# Fitting an antibody to a D-2-hydroxyacid dehydrogenase

A surface that mixes charged and oily side chains poses a double problem: a binder must cover the nonpolar groups while compensating the charged ones for the water they lose. This site, on a D-2-hydroxyacid dehydrogenase from Actinomycetota, spreads such a mixture across helices, strands and loops.

Target sequence, possibly one domain of the enzyme: MCKLRVLMTNEPRSYRETIALALEAARPQAHVIVAEPGALDPEVRRLSPRLVICSRATALVEAQVPVWLELYSEHGPDSTVSFAGQRSTVKGMELEDLIRIFDLTIDFALDAV

Starting antibody Fv: VH: QVQLQESGPGLVAPSQSLSITCTVSGFSLTSRNVNWVRQPPGKGLEWLGMIRFDGVLYYNSALKSRLSISKDNSKSQVFLKMNSLHTDDTARYYCARTQYVSLLYWGQGTTVTVSS VL: DIVLTQSPASLSASVGETVTITCRASGNVGIFLAWYQQKQGKSPQLLVYYANNLADGVPSRFSGSGSGTQYSLKINSLQPDDFGSYYCQHTFPPSTFGGGTKLEIK

The two are predicted to dock like this:
Amino acid sequence: MCKLRVLMTNEPRSYRETIALALEAARPQAHVIVAEPGALDPEVRRLSPRLVICSRATALVEAQVPVWLELYSEHGPDSTVSFAGQRSTVKGMELEDLIRIFDLTIDFALDAV
Amino acid sequence: QVQLQESGPGLVAPSQSLSITCTVSGFSLTSRNVNWVRQPPGKGLEWLGMIRFDGVLYYNSALKSRLSISKDNSKSQVFLKMNSLHTDDTARYYCARTQYVSLLYWGQGTTVTVSS
Amino acid sequence: DIVLTQSPASLSASVGETVTITCRASGNVGIFLAWYQQKQGKSPQLLVYYANNLADGVPSRFSGSGSGTQYSLKINSLQPDDFGSYYCQHTFPPSTFGGGTKLEIK
């Protein structure tokens, strides 16, 4: 199985790098690219990631990324996850939840093949 | 064509262990996830767990301490083991393959009766 | 874990009628809601995946709808072959099924 690209742009840099390493350690199928928030749209275009983790989803992310996670929205500790454009609110996002979202992203990608 | 077939013991005594084999064809266990589901007589469906293509496991939270799911990719077989059986574990046991994050392909199921 | 409450638990309807079965989730399940039909003595069959997509070979008189915590399966123009049990499923691991709805054709 080829690695599945994940793009993470959450601040600060130490946070996104720590989560990237933890996710890759938990799931060898994950290849997590970290970037600054300002590079979100350019990196989505370049990488075509199947999962985006960010602090604020952009119009491009909402339109083109099959699974995205808006971690800890500006309205409080809640996070928004979207699968195929359908959104849900998740309270109290932990690393285990991110790992589970990654597993579902793989399953969603398998359906597209 | 995708097919799944369950094979189990039929009758098992309480406190013993249940072992069921799901033999699959028409797909590789290295590319698709397989689930276990049971249905007690006259009752609804209960999800037991899933083994993913890469071997990652998910279990029904209430049954996790008694369940073990494994597979042999080269033999196209998935295994369900349940320990410490009760009469409440009497059910028809199904294996099913995931498609669209849903259970598209089902086996015919095998009935297991737990009785002294 | 998500609890799914189906209603009604049973219903009877005539051929040609339209019926709606509902599934309420204890938390937001998004698109991870599937519907199954099970005829007496048979394995379940997938009807709807991702909340509102019909599985291949399912007649267009079936439709799924809903989002968040409220979902429905609608069957237009009931046929004799539609009797049996219907289950919703939250497909996000750990997965759960609804309690089922038994549909009897008059």

Residues are numbered sequentially along each chain, not by an antibody convention. All structures and outcomes here are computed predictions, not measurements.

## Mutant 1

How does heavy-chain Gln99Lys change predicted affinity for the target?

Result: It probably leaves it unchanged. Both side chains only graze target Asp111, so the added positive charge finds no salt bridge. Light-chain Tyr50 and Pro93 lose contacts, at no evident net cost. The starting design stays.

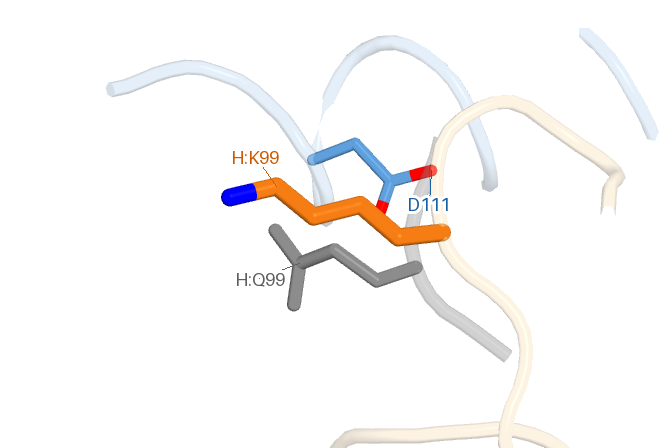
Heavy-chain Gln99Lys near target Asp111, with the old side chain gray, the new one orange and the target blue. Throughout, dashed lines are the polar contacts of just the one model drawn; the text goes by what most predictions agree on, which may be fewer bonds.

## Mutant 2

Is predicted binding lower or higher after heavy-chain Asp54Ser + light-chain Ala51Ile?

Result: Higher. Heavy-chain Ser54 gives up the aspartate's hydrogen bond to target Gln29, while light-chain Ile51 just reaches target Gln86, which alanine does not. Heavy-chain Arg52 gains a salt bridge to target Asp103. Removing negative charge near an acidic surface may help, but neither edit is tested alone. Both are carried forward.

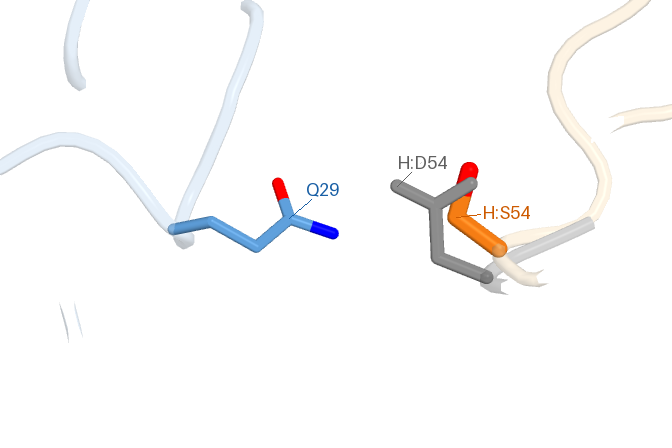
Heavy-chain Asp54Ser beside target Gln29.

## Mutant 3

By the best estimate, does heavy-chain Tyr58Ile strengthen, weaken or preserve binding?

Result: It weakens it, by this estimate. The tyrosine lies against target Arg100 and hydrogen-bonds to target Asp103. Isoleucine, shorter and without a hydroxyl, does neither, which likely explains the loss. Tyrosine stays.

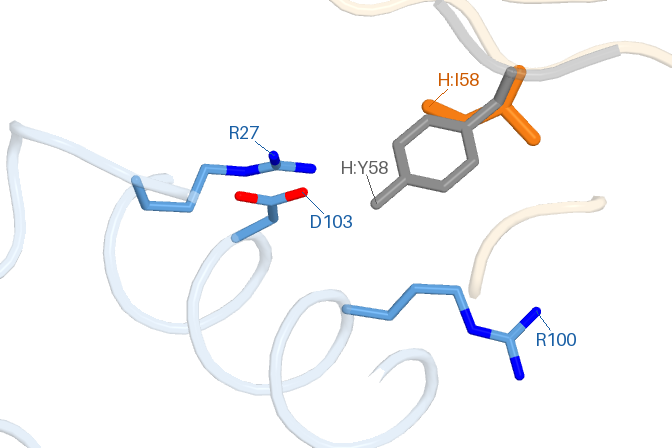
Heavy-chain Tyr58Ile with target Arg27, Arg100 and Asp103.

## Mutant 4

How does heavy-chain Arg52Gly change modelled affinity?

Result: It probably lowers it greatly. The arginine forms salt bridges with target Asp103 and Asp107 and hydrogen-bonds to the former's backbone. Glycine has no side chain to do this work, and the antibody can no longer be placed reliably on the target. The edit is dropped.

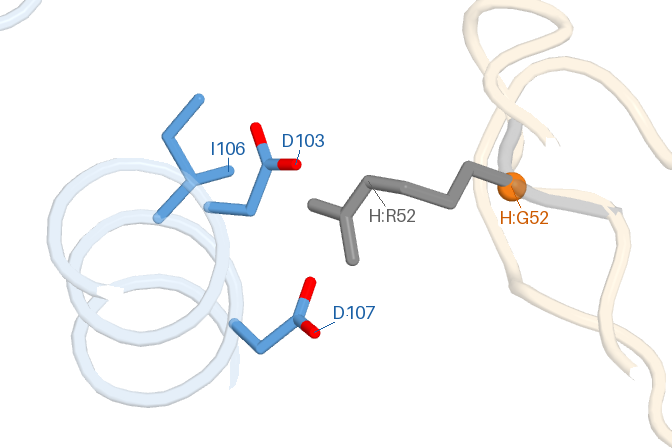
Heavy-chain Arg52Gly, laid onto the earlier design's pose, with target Asp103, Ile106 and Asp107.

## Mutant 5

Is computed binding lower or higher after heavy-chain Gln99Asn?

Result: Lower. In the best design so far, this glutamine now hydrogen-bonds to target Asp111. Asparagine carries the same amide on a shorter stem and only brushes that residue, suggesting insufficient reach. Glutamine stays.

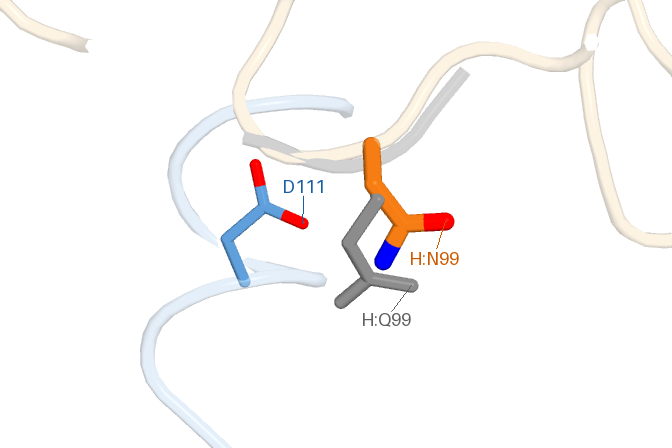
Heavy-chain Gln99Asn near target Asp111.

## Mutant 6

Is heavy-chain Arg52His expected to strengthen, weaken or preserve binding?

Result: It is expected to weaken it sharply. No trustworthy binding arrangement emerges. Histidine is shorter than arginine and mostly neutral, so it presumably cannot replace the salt bridges to target Asp103 and Asp107. Arginine stays.

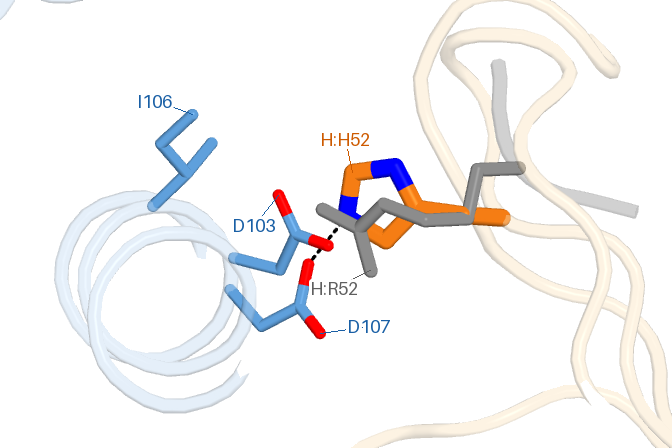
Heavy-chain Arg52His with target Asp103, Ile106 and Asp107.

## Mutant 7

How does light-chain Ile31Tyr change predicted affinity?

Result: It probably raises it. Tyrosine keeps isoleucine's contacts with target Phe83 and Gln86 and extends to target Ala84 and Phe108. The broad ring seems to cover this aromatic patch better, although light-chain Tyr50 loses its hydrogen bond to target Asp111. The edit is carried forward.

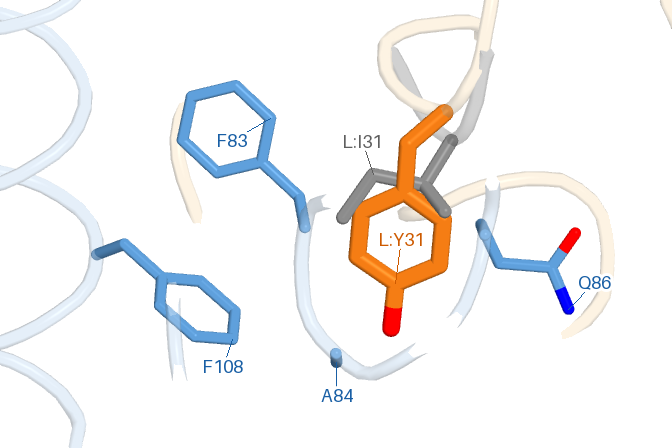
Light-chain Ile31Tyr among target Phe83, Ala84, Gln86 and Phe108.

## Mutant 8

Is modelled binding lower or higher after light-chain Gly30Glu?

Result: Lower. Glycine hardly meets target Ser88, whereas glutamate rests against it and forms a hydrogen bond. That may not repay the cost of partly burying a charge, and heavy-chain Val101 also loses contact with target Asp107. The edit is dropped.

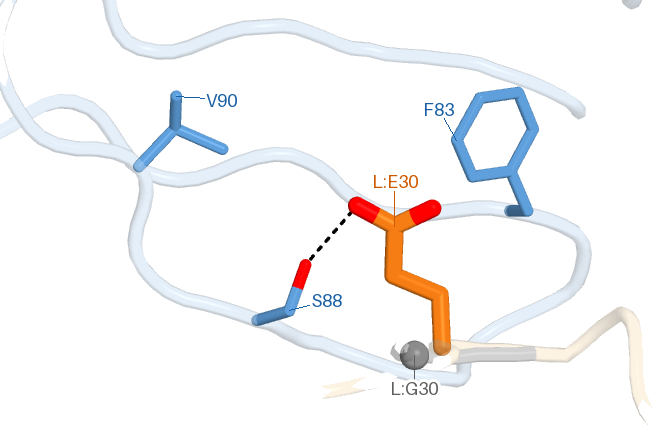
Light-chain Gly30Glu with target Phe83, Ser88 and Val90.

## Mutant 9

By the best estimate, does light-chain Ile51Pro strengthen, weaken or preserve binding?

Result: It weakens it greatly, by this estimate. Only a glancing contact with target Gln86 disappears, and light-chain Tyr50 regains its hydrogen bond to target Asp111. The contacts do not explain so large a loss; proline may strain the loop's backbone. Isoleucine stays.

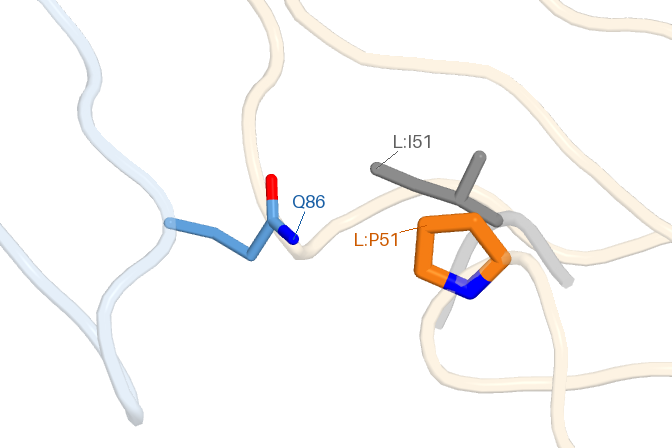
Light-chain Ile51Pro near target Gln86.

## Mutant 10

How does heavy-chain Phe53Tyr + light-chain Tyr31Ile change computed affinity?

Result: It probably lowers it. Heavy-chain Tyr53 keeps contact with target Ile106, reaches target Met1 and hydrogen-bonds to target Gln29. However, light-chain Ile31 loses target Ala84 and Phe108, and light-chain Phe92 leaves target Arg100. Mutant 7 points to the reversal at position 31 as a likely cost, but the heavy-chain edit's own effect is unknown. Neither is kept.

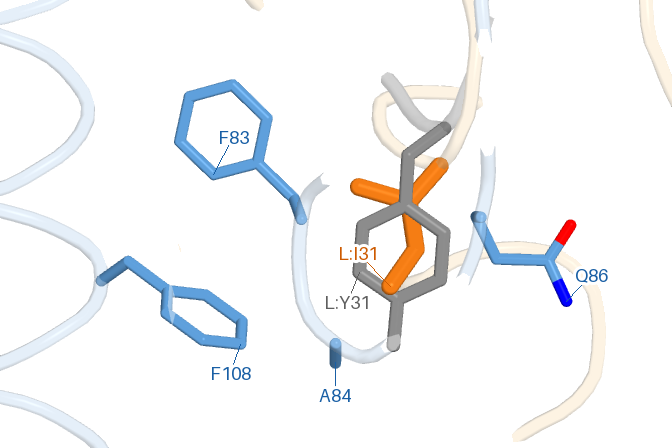
Light-chain Tyr31Ile among target Phe83, Ala84, Gln86 and Phe108.

## Mutant 11

Is predicted binding lower or higher after heavy-chain Arg52Tyr?

Result: Much lower. Tyrosine touches target Asp103 and Asp107 and even hydrogen-bonds to the latter, but forms no salt bridges. Together with glycine and histidine, it suggests that this position needs positive charge on a long side chain. Arginine stays.

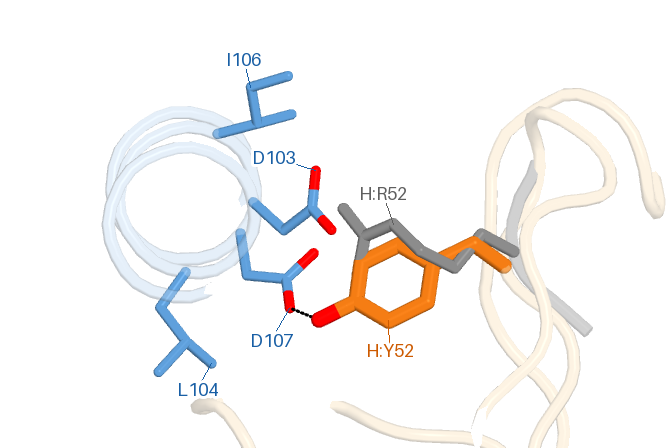
Heavy-chain Arg52Tyr with target Asp103, Leu104, Ile106 and Asp107.

## Mutant 12

Is light-chain Gly30Leu expected to strengthen, weaken or preserve binding?

Result: It is expected to strengthen it. Leucine reaches target Val81, a nonpolar contact that neither glycine nor glutamate makes, and has no charge to bury. Two changes elsewhere may contribute: light-chain Asn28 hydrogen-bonds to target Ser88, and heavy-chain Arg32 settles against target Leu110. The edit is carried forward.

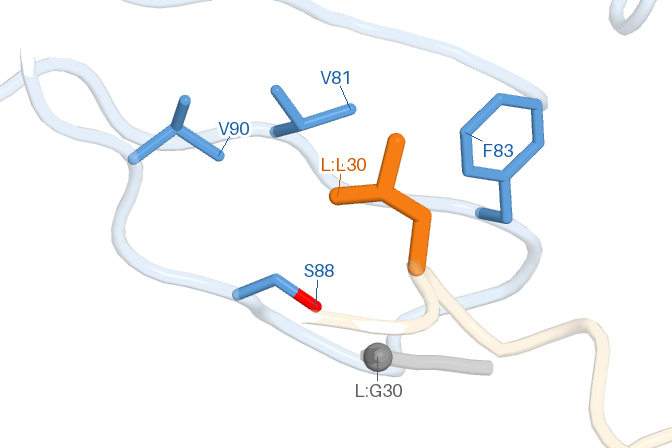
Light-chain Gly30Leu with target Val81, Phe83, Ser88 and Val90.

## Mutant 13

How does heavy-chain Tyr100Leu change modelled affinity?

Result: It probably leaves it unchanged. Leucine loses the tyrosine's close fit against target Asp111 but keeps the hydrogen bond from its own backbone to that residue. The backbone may therefore matter more than the ring. The best design so far keeps tyrosine.

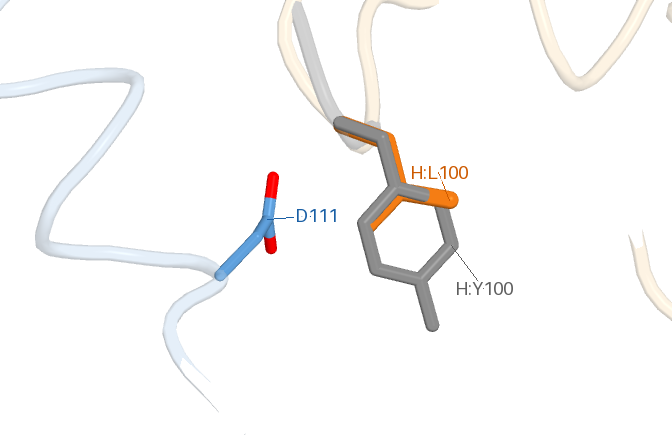
Heavy-chain Tyr100Leu beside target Asp111.

## Mutant 14

Is computed binding lower or higher after light-chain Phe92Leu?

Result: Lower. Phenylalanine spans target Arg100 and Leu104, while leucine reaches only the latter. Heavy-chain Arg32 also slips off target Leu110. A smaller aliphatic group apparently substitutes poorly for the flat ring, and phenylalanine stays.

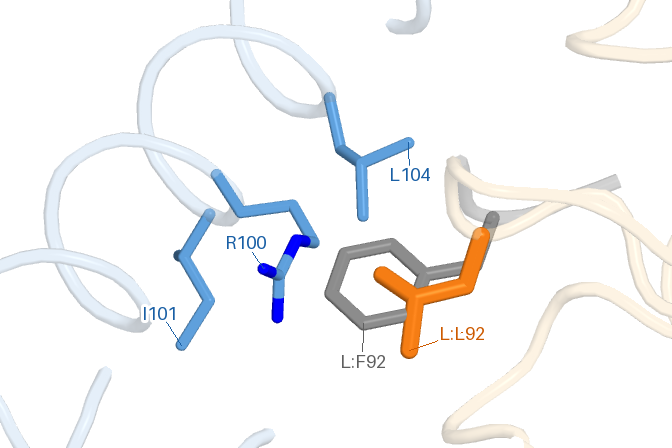
Light-chain Phe92Leu with target Arg100, Ile101 and Leu104.

## Mutant 15

By the best estimate, does light-chain Ile51Ser strengthen, weaken or preserve binding?

Result: It weakens it, by this estimate. Isoleucine now sits against target Gln86, and serine loses that contact. Elsewhere some nonpolar contacts appear, but heavy-chain Tyr100 and Val101 and light-chain Asn28 lose interactions. Isoleucine's bulk may help seat the wider interface, and it stays.

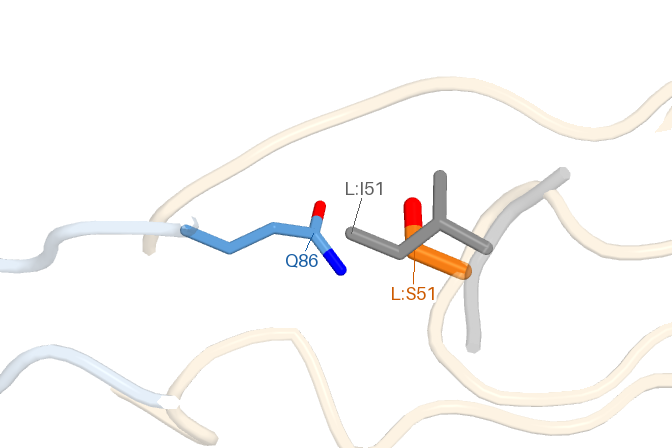
Light-chain Ile51Ser near target Gln86.

## Mutant 16

How does light-chain Tyr31Arg + Phe92His change predicted affinity?

Result: It probably leaves it unchanged. Light-chain Arg31 loses target Phe108 but still lies along target Phe83 and Gln86, adding hydrogen bonds to the target backbone at Phe83 and Ala84. Light-chain His92 keeps target Leu104 and loses target Arg100. Gains may offset losses, though the edits cannot be judged separately. Neither is kept.

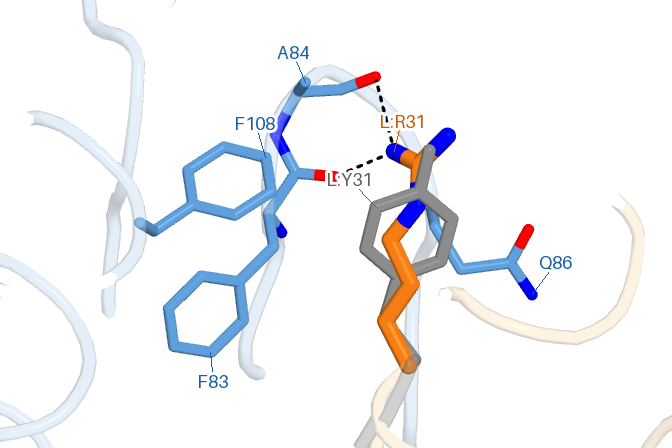
Light-chain Tyr31Arg among target Phe83, Ala84, Gln86 and Phe108.

## Mutant 17

Is modelled binding lower or higher after heavy-chain Arg32Tyr + light-chain Tyr31Ile?

Result: Lower. Heavy-chain Arg32 leans on target Leu110 and forms a salt bridge with target Asp111, while its replacement makes no lasting contact. Light-chain Ile31 here touches the same residues as tyrosine, yet it is the less favored residue in Mutant 7. Either edit could contribute, and both are dropped.

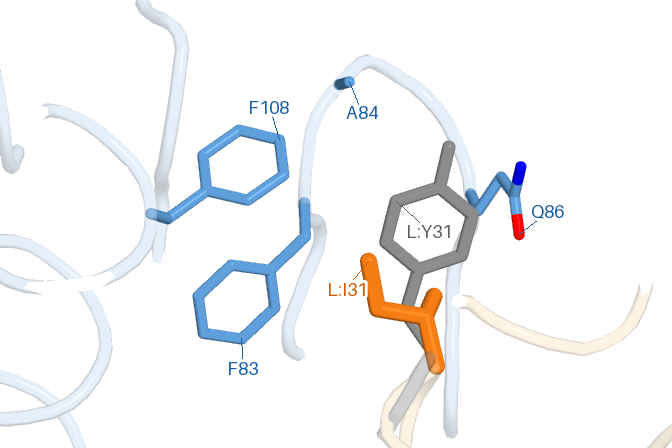
Light-chain Tyr31Ile with target Phe83, Ala84, Gln86 and Phe108.

## Mutant 18

Is light-chain Tyr31Ser expected to strengthen, weaken or preserve binding?

Result: It is expected to weaken it. Serine keeps target Gln86 but loses target Phe83 and Phe108. Heavy-chain Arg52 also loses its salt bridge to target Asp103, and light-chain Asn28 its bond to target Ser88. New hydrogen bonds from light-chain Tyr50 and Asn52 to target Gln86 apparently cannot compensate. Tyrosine stays.

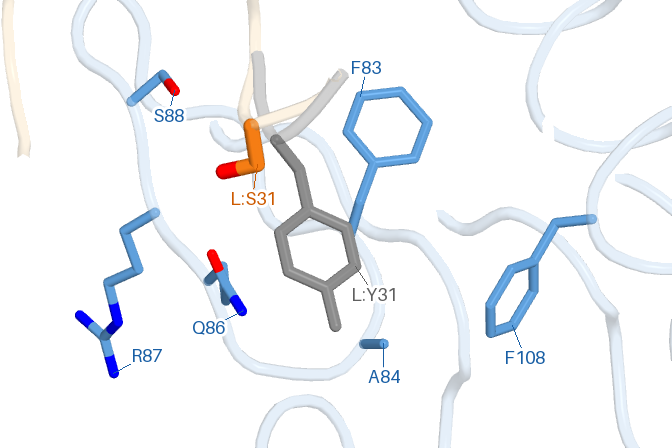
Light-chain Tyr31Ser with target Phe83, Ala84, Gln86, Arg87, Ser88 and Phe108.

## What the predictions favor

The best design overall is Mutant 12, carrying heavy-chain Asp54Ser and light-chain Gly30Leu + Ile31Tyr + Ala51Ile. It is predicted to bind far better than the start, with a confidently modelled interface.

Final sequence: VH: QVQLQESGPGLVAPSQSLSITCTVSGFSLTSRNVNWVRQPPGKGLEWLGMIRFSGVLYYNSALKSRLSISKDNSKSQVFLKMNSLHTDDTARYYCARTQYVSLLYWGQGTTVTVSS VL: DIVLTQSPASLSASVGETVTITCRASGNVLYFLAWYQQKQGKSPQLLVYYINNLADGVPSRFSGSGSGTQYSLKINSLQPDDFGSYYCQHTFPPSTFGGGTKLEIK

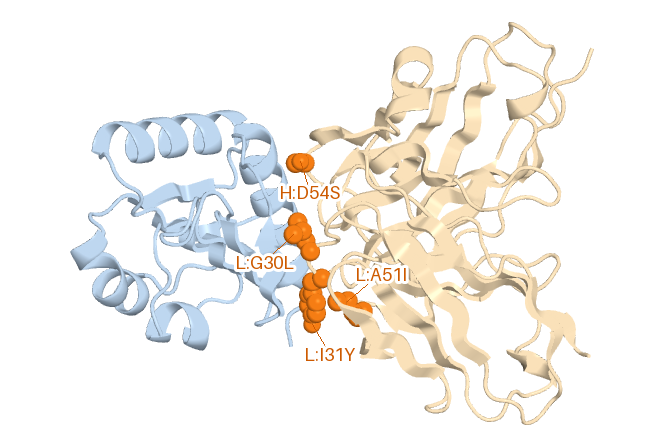
The final complex, with the target pale blue, the binder pale orange and side chains that differ from the start as orange spheres.

In the heavy chain, the predictions favor positive charges and hydrogen-bond donors facing the target's acidic helix. Arg52, pairing with target Asp103 and Asp107, tolerates none of the replacements tried. Heavy-chain Tyr58 and probably Arg32 support it. Position 99 seems to need a long polar side chain, while position 100 accepts leucine or tyrosine.

In the light chain, they favor bulky, largely nonpolar side chains: Leu30 against target Val81, Tyr31 across target Phe83 and Phe108, Ile51 beside target Gln86, and Phe92 over target Arg100 and Leu104. Arginine may also serve at position 31, though it is tested only in combination.

They disfavor shrinking these contact residues, placing glutamate at light-chain position 30 and, especially, placing proline at light-chain position 51. A new hydrogen bond is no assurance of better predicted binding when it comes at the expense of a salt bridge or nonpolar cover.